# Tuning a helical minibinder against TrmJ

The target was TrmJ, a bacterial tRNA (cytidine/uridine-2'-O-)-methyltransferase. The site was a largely hydrophobic stretch of helices and connecting loops near its C-terminus.

Target sequence: MNDVLGNIRVVLVGTLYHGNVGSACRAMANMGVKELVLAGPRLCDDAGEAARMAVHATDILTARREVASLAEAVSDCAFVVGTTARGGLYRQHVKTPREVAPELLRLASGGKVALVFGREDKGLSNDEIGLCTHLVRIPVHPDYTSLNLSQAVLLCCYELYSAMGVYEPPVEKSPPALAARKHKLADMWRAMLLQIGFMKADKADHMMQGVQRIFSRGVYSDDDVSILMGVARQADWAARHGGGVRPKGSTRSGGGHAAH

Starting binder sequence: SALEALADLTLAQIKARGLNLSDYKNYSDFKDVVLDKAERSDGAESIIYFLIAVAIAYLAGVTYAGEGLSDDEKFDKMFARLARRS

A model of the two together, with the target as the first chain:
């Protein structure tokens, strides 16, 4: 069996309790997922709780990375799968772990896939959701909608493991674009959209949250990113210079073509 | 001209998606609908809806540069021009 699960990274954002980290390690081990990253952990309880709850999965716990932010945790990932709490306000058609699992396995054969779980109390922020290429919601009974963090990890990892029975390796053309490149793309589009008057500075942060969601879901390959970066450059240049095409062979970024 | 080609491509993409510019009061109303469709779509469709809205704003800014118009005036002027052309 291909070890496609080796390209799955579990990212816990802002985690409050070591016990939940340990329980997540156990859930991961049960389902063959081995890479853990903590992004901005807060960890308010006894550090020994992680080892006690990990049981026989202490190798995952010991090998974990801790980083400052979700953006850092997923910078080398091509696909970022965010989990949302029941009652998420952004999307009406968010897929379940079961519905998305076959696609994620195909994607994991071509690049690193992050499964991202938010804070026990508050989930993922709007900015963190904006980094996600996919959103997943675990359906739960409407009268009891809280899931423990480790239960959410187990359910998502289980659906990936279960889908391995029908997994067929994909054939891919252009490599998937890394999250760091998509972030640069969004920055370039922010500047261009302000320049052409599509949005105003006082509304830009709100508008860019939507643009980031669109890019995260709609921009797949490295070639896609290159095309859209080129569009942003040309549109920004044309808006600054009254039309036309950015001159070939420009050797300086920014105002190097000022009329002097 | 490259601007005429962009306008024609933009109109073709609007038509391919069953949209008619005449159904909307102005650019702002059209933009709101198209951005909502971008949010609800997946993959390339999400990007194409977004680019339709951005393309109209770009065409307006370039076409009416230097005429002393506000951005909204340029957008509505271009929107009306494209609606007649479609």
């Amino acid at each position: 069996m291909n070890d496609v699960l080796g390209n799955i990274r579990v990212v816990l954002v802002g985690t409050l309790y070591h016990g939940n980290v340990g329980s997540a390690c156990r859930a991961m081990a049960n389902m063959g997922v081995k890479e853990l990253v903590l992004a901005g952990p807060r960890l308010c309880d006894d550090a020994g709780e992680a080892a006690r709850m990990a049981v026989h999965a202490t190798d995952i716990l010991t090998a974990r990375r801790e980083v400052a932010s979700l953006a850092e945790a997923v910078s080398d990932c091509a696909f970022v799968v965010g989990t949302t709490a029941r009652g998420g306000l952004y999307r009406q058609h968010v897929k379940t772990p079961r519905e998305v699992a076959p696609e994620l396995l195909r994607l994991a054969s071509g690049g690193k896939v992050a499964l991202v779980f938010g804070r026990e109390d508050k989930g993922l922020s709007n900015d963190e959701i904006g980094l996600c290429t996919h959103l997943v919601r675990i359906p739960v009974h409407p009268d009891y909608t809280s899931l423990n963090l480790s239960q959410a990890v187990l359910l998502c990892c289980y659906e990936l493991y279960s889908a391995m029975g029908v997994y067929e390796p994909p054939v891919e053309k252009s490599p998937p674009a890394l999250a760091a490149r998509k972030h640069k793309l969004a920055d370039m589009w922010r500047a261009m959209l302000l320049q052409i008057g599509f949005m105003k500075a006082d509304k830009a942060d709100h508008m860019m949250q939507g643009v980031q969601r669109i890019f995260s879901r709609g921009v797949y390959s490295d070639d896609d990113v290159s095309i859209l970066m080129g569009v942003a450059r040309q549109a920004d240049w044309a808006a600054r210079h009254g039309g036309g095409v950015r001159p070939k062979g420009s050797t300086r970024s920014g105002g190097g073509h000022a009329a002097h | 001209s490259a601007l005429e080609a962009l306008a024609d491509l933009t109109l073709a993409q609007i038509k391919a998606r069953g949209l008619n510019l005449s159904d909307y009061k102005n650019y702002s109303d059209f933009k709101d609908v198209v951005l909502d469709k971008a949010e609800r779509s997946d993959g390339a469709e999400s990007i194409i809806y977004f680019l339709i809205a951005v393309a109209i704003a770009y065409l307006a800014g370039v076409t009416y540069a230097g005429e002393g118009l506000s951005d909204d005036e340029k957008f509505d002027k271009m929107f009306a021009r494209l609606a007649r052309r479609s």

The 86-residue binder began with its second and third helices against target W189, I196, F198 and I214, and with salt bridges to target K200 and R213. Below, residues numbered up to 86 are the binder's, and higher numbers are the target's. All structures and changes in binding came from a computational model assessing predicted interfaces, and none was measured.

## Trial 1: Y58F

Binder Y58, on helix 3, rested against target I196, A235 and A238. Removing its hydroxyl left predicted binding essentially unchanged, so the start remained the current lead. Phenylalanine kept the same partners, suggesting that the ring did the useful packing.

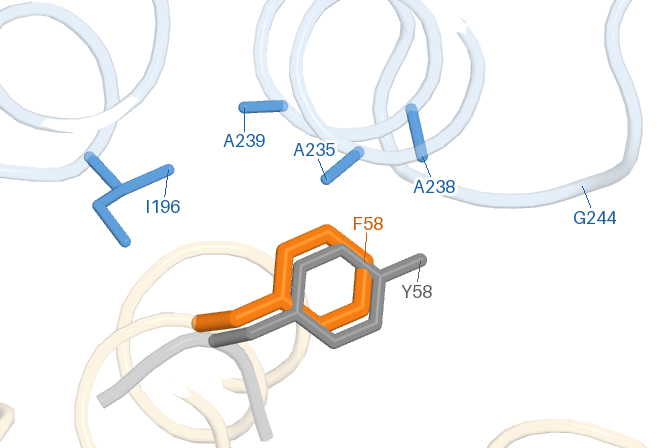
Y58F near target I196, A235 and A238, with the old side chain in gray, the new one in orange and target residues in blue. Throughout, dashed lines are the polar contacts of just the one model drawn; the text counts only contacts that most of the models share.

## Trial 2: K31Y/D71W

Binder K31 lay against target F198 and hydrogen-bonded to its backbone, while D71 formed a salt bridge with target K200. The variant was predicted to bind far worse and was dropped. It could not be placed reliably on the target. Trading two polar links for bulky rings may have been responsible, though their effects were not separated.

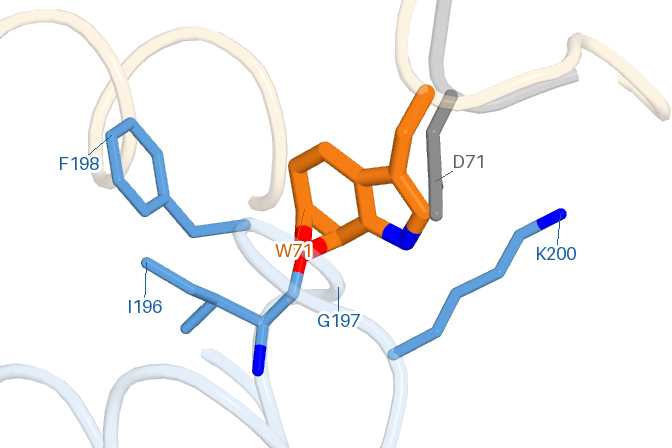
D71W beside target G197, F198 and K200.

## Trial 3: A53L/V54R

In the middle of helix 3, A53 touched target F198, and V54 sat among W189, L193 and F198. The modelled interaction got much weaker, and neither edit was kept. No dependable binding arrangement emerged. Burying arginine's charge among hydrophobic residues was probably costly, and leucine may have added crowding.

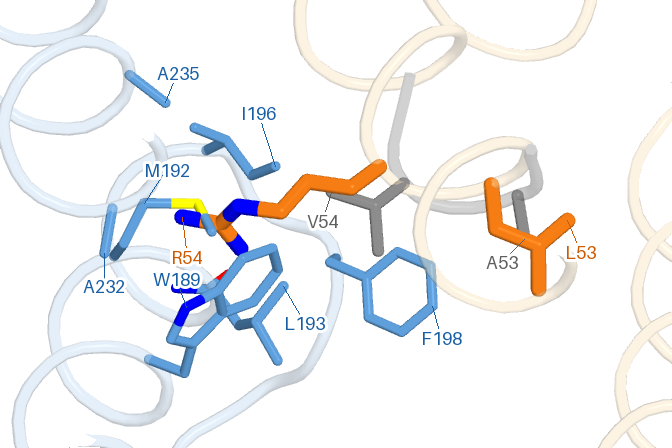
A53L/V54R laid onto the earlier design's pose, near target W189, L193 and F198.

## Trial 4: G61K

G61, late in helix 3, had no consistent partner on the target. The lysine variant was predicted to bind better and became the current lead. K61 leaned on target I196, and binder V62 gained contact with A238, although the G43 backbone bond to target R217 and the D71 bridge to K200 disappeared. Lysine's long hydrocarbon stem likely helped cover I196, and it also suits a helix better than glycine does.

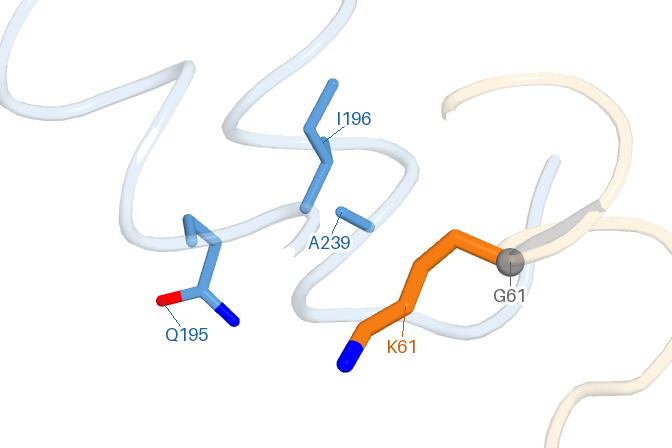
G61K beside target Q195, I196 and A239.

## Trial 5: A57M

Binder A57 only grazed target I196 and F198. Methionine here was computed to be strongly unfavorable, so alanine stayed. The model found no convincing placement for the variant. The light contact had probably marked a narrow gap, with room for little more than a methyl group.

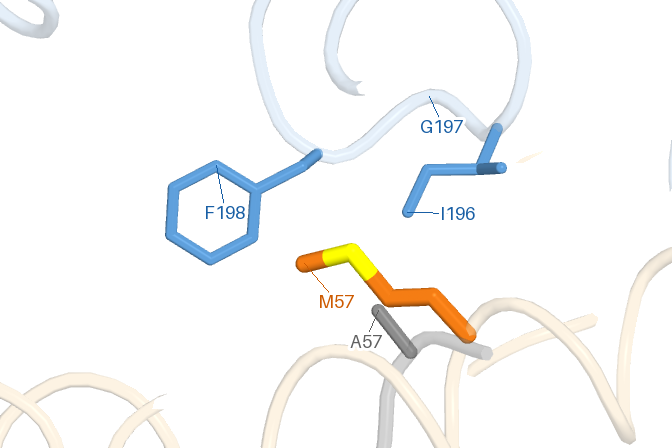
A57M next to target I196, G197 and F198.

## Trial 6: F75Q

F75, on helix 4, lay against G197 in a target loop. Predicted binding improved, and the edit joined the current lead. Q75 hydrogen-bonded to the G197 backbone, while binder A57 settled against I196 and F198, and K61 gained a hydrogen bond to the backbone of target Q195. Glycine leaves its polar backbone accessible, which plausibly suited an amide better than a phenyl ring.

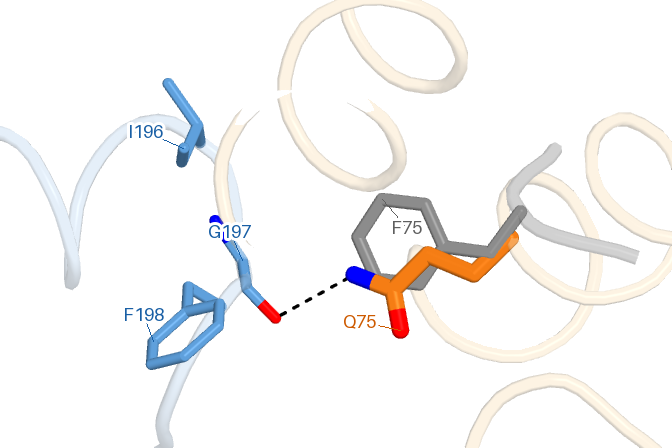
F75Q by target I196, G197 and F198.

## Trial 7: V54L/Y58M

In the current lead, V54 contacted target L193 and F198, and Y58 covered I196, A235 and A238. Together the edits were expected to hurt binding badly, and both were discarded. The resulting complex was too uncertain to show contacts. Both replacements were hydrophobic, so shape was the likely problem, at either position or both.

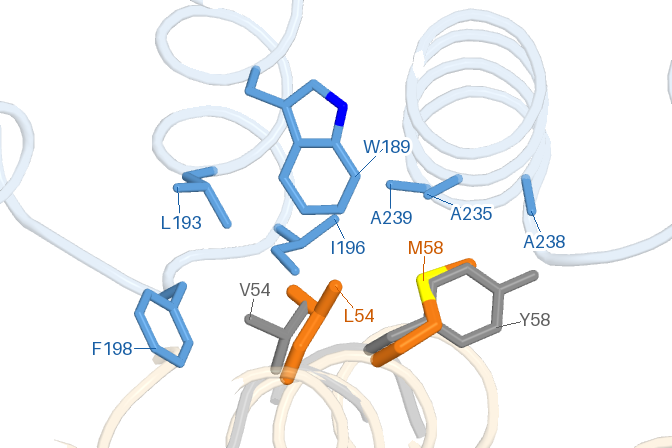
V54L/Y58M among target L193, I196, F198, A235 and A238.

## Trial 8: K61G

Binder K61 now bonded to the target's Q195 backbone and touched I196 and A239. Going back to glycine reduced predicted binding, so lysine was retained. G61 held none of those contacts, supporting the idea from trial 4 that this position benefited from a side chain able to reach the target.

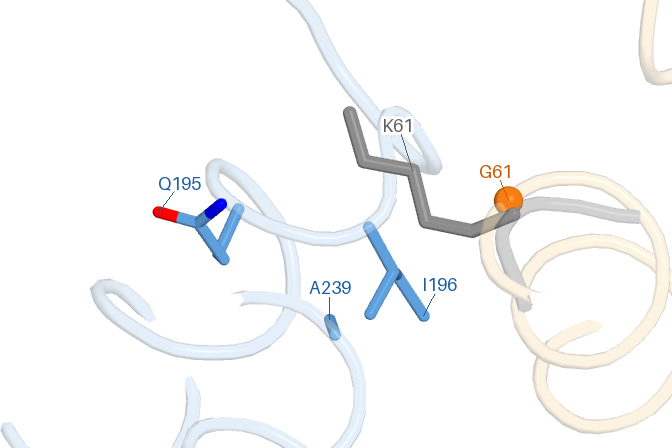
K61G near target Q195, I196 and A239.

## Trial 9: V62Y

V62, toward the end of helix 3, touched target A238. With tyrosine the modelled interaction got weaker, and the current lead stood. Y62 nevertheless kept A238, reached A239 and G243, and hydrogen-bonded to the A239 backbone. Elsewhere, binder A57 lost target I196 and K61 lost A239, so fitting the rigid ring may have disturbed the neighboring packing.

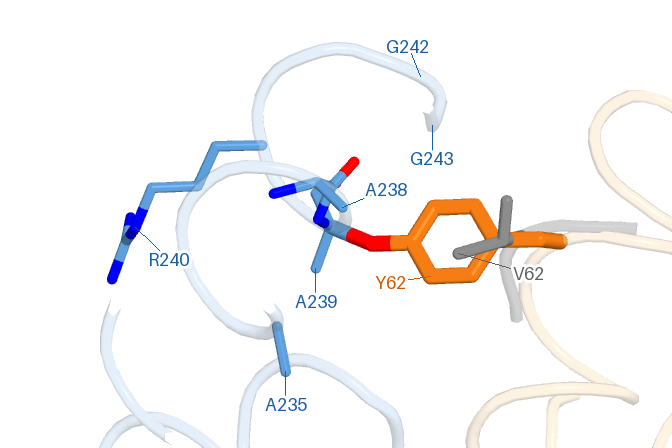
V62Y alongside target A238, A239 and G243.

## Trial 10: V54M/K61R

Binder V54 nestled against target L193 and F198, while K61 engaged Q195, I196 and A239. Predicted binding fell sharply, and the pair was set aside. R61 preserved the Q195 bond and the I196 contact, but M54 switched to W189 and I196. Binder F50 also traded target F215 for L193, and A57 lost I196. This rearrangement pointed toward methionine as the cause, though neither edit was tested alone.

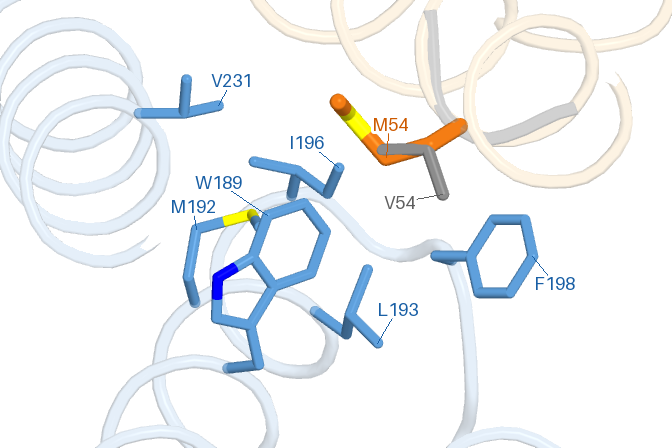
V54M amid target W189, L193, I196 and F198.

## Trial 11: D72E

D72, on helix 4, formed a salt bridge with target K200. Lengthening it by one carbon was computed to be roughly neutral, and aspartate stayed. E72 made no lasting contact with the target, so the bridge probably contributed little, as is common for charge pairs exposed to water.

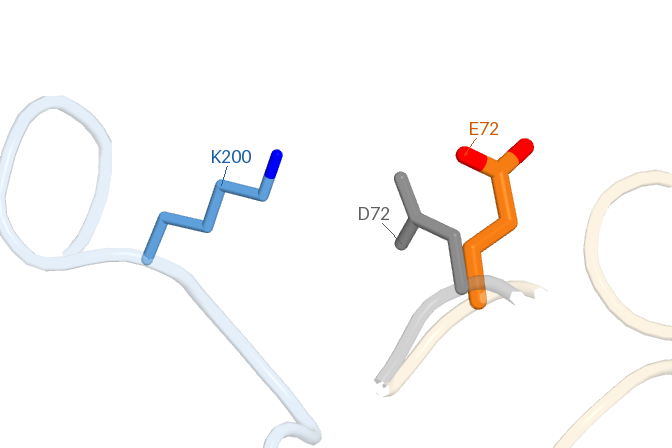
D72E with target K200.

## Trial 12: A44R/V62M

At opposite ends of helix 3, A44 had no regular target contact and V62 touched A238. This pair was computed to be favorable, and both edits entered the current lead. R44 found no steady partner, whereas M62 spread across target A238, A239 and G242, with binder K61 giving up A239. Flexible methionine may have fitted this edge more easily than tyrosine had, but a contribution from arginine's charge could not be excluded.

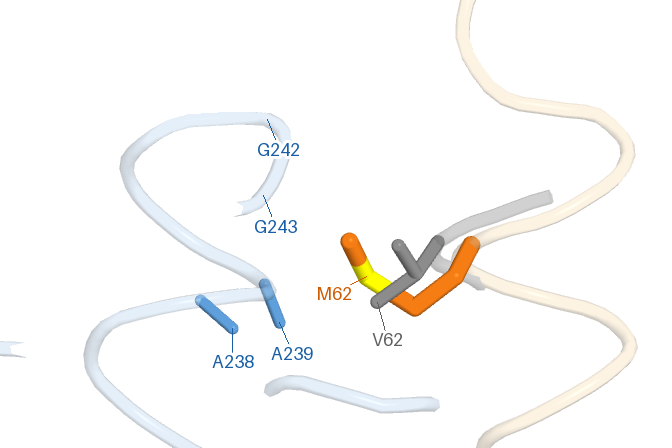
V62M beside target A238, A239 and G242.

## Trial 13: K31I/Y58E

Binder K31 held target F198 through packing and a backbone hydrogen bond, and Y58 lay over I196, A235 and A238. The variant was predicted to bind much worse and went no further. I31 fell out of contact and E58 no longer reached A238, while binder L35 lost target M207 and M62 lost A239. Both the missing hydrogen bond and a carboxylate on a nonpolar patch were plausible costs.

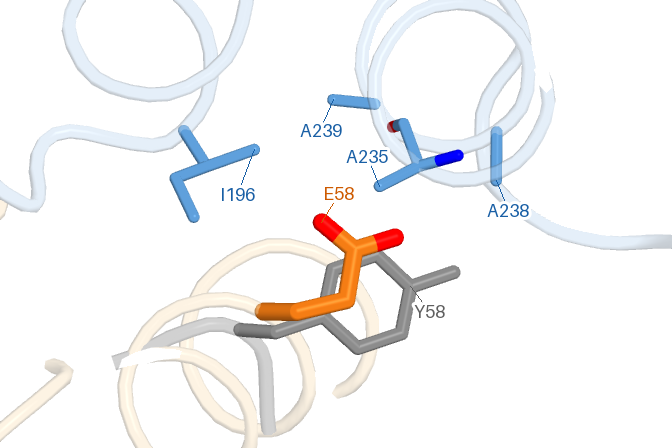
Y58E facing target I196, A235 and A238.

## Trial 14: V54I

V54 sat against target W189, L193 and F198 in the current lead. Adding a single carbon was expected to hurt, so valine remained. I54 kept all three partners, but binder I47 lost target I214, A57 lost I196 and M62 lost A239. Losses spread along helix 3 suggested that the extra bulk propped it away from the target.

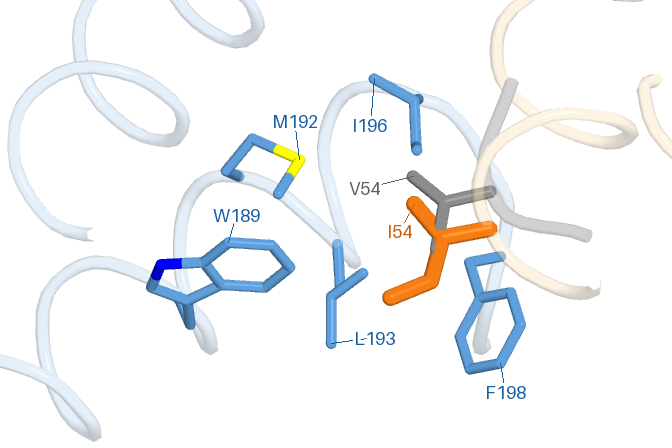
V54I among target W189, L193 and F198.

## Trial 15: K31Y

Binder K31, with its hydrogen bond and packing at target F198, was now edited alone. The modelled interaction weakened, and lysine was kept. Y31 touched F198 and M207 but lacked the backbone bond, a likely source of the penalty. Binder E39 also lost target I214 and A57 lost I196, and a new salt bridge from R44 to target D224 evidently did not compensate.

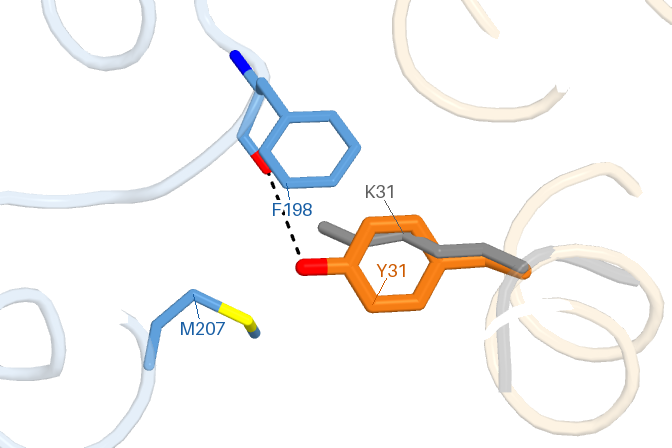
K31Y next to target F198 and M207.

## Trial 16: S46G/I47L

Early in helix 3, S46 brushed target I214 and R217, while I47 contacted I214, F215 and G218. Predicted binding improved, making this variant the current lead. G46 only skimmed I214, and L47 retained I214 and F215. Binder R44 gained a hydrogen bond to the target's G218 backbone and a salt bridge with D224. Reshaping this turn may have let the arginine reach in, though neither edit could be credited separately.

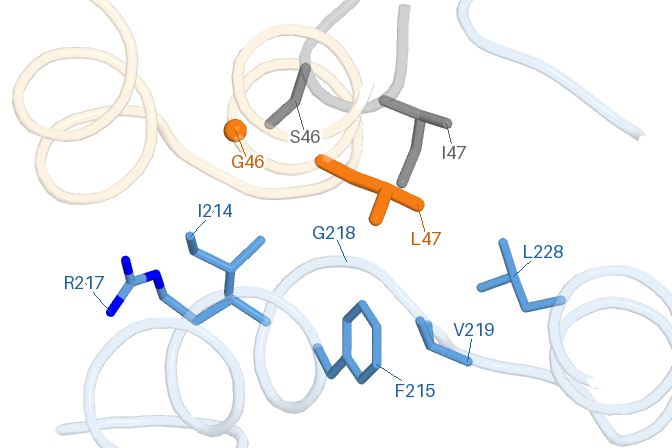
S46G/I47L near target I214, F215, R217 and G218.

## The final design and what TrmJ wants

The best design overall came from trial 16. It carried A44R/S46G/I47L/G61K/V62M/F75Q and was predicted to bind far better than the start, with a confidently modelled interface.

Final binder sequence: SALEALADLTLAQIKARGLNLSDYKNYSDFKDVVLDKAERSDGREGLIYFLIAVAIAYLAKMTYAGEGLSDDEKQDKMFARLARRS

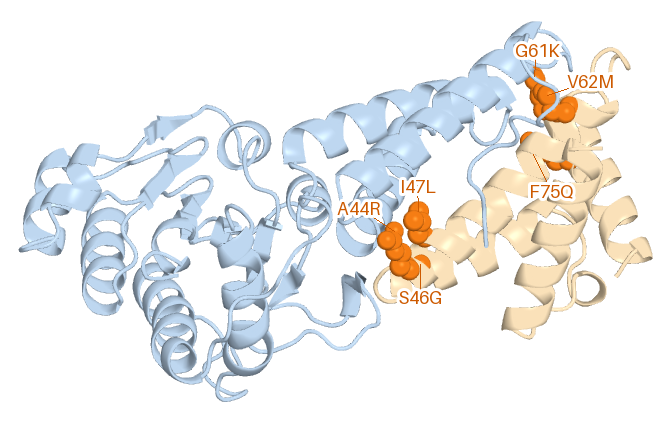
The final complex, with the target in pale blue, the binder in pale orange and side chains that differ from the start as orange spheres.

The predictions favored a closely fitted hydrophobic face on helix 3. Binder F50, never edited, spanned target W189, F198, V211, I214 and F215, flanked by L47 and L51 and supported by L35 and A38 from helix 2. Position 54 did best as valine, 57 as alanine and 58 as an aromatic ring, with or without a hydroxyl.

Around that core, the predictions favored flexible polar side chains that reached the target's backbone: K31 to F198, R44 to G218, K61 to Q195 and Q75 to G197. Methionine at 62 covered target A238 and A239, although it, R44, G46 and L47 were introduced only in pairs. Salt bridges to target K200 appeared dispensable.

The changes to avoid, by these predictions, were extra bulk at 54 or 57, tyrosine at 31 or 62, glycine at 61 and probably any charge in the hydrophobic core. Larger side chains in that core were computed to be unfavorable even when they kept their own contacts, apparently because packing suffered elsewhere along the helix.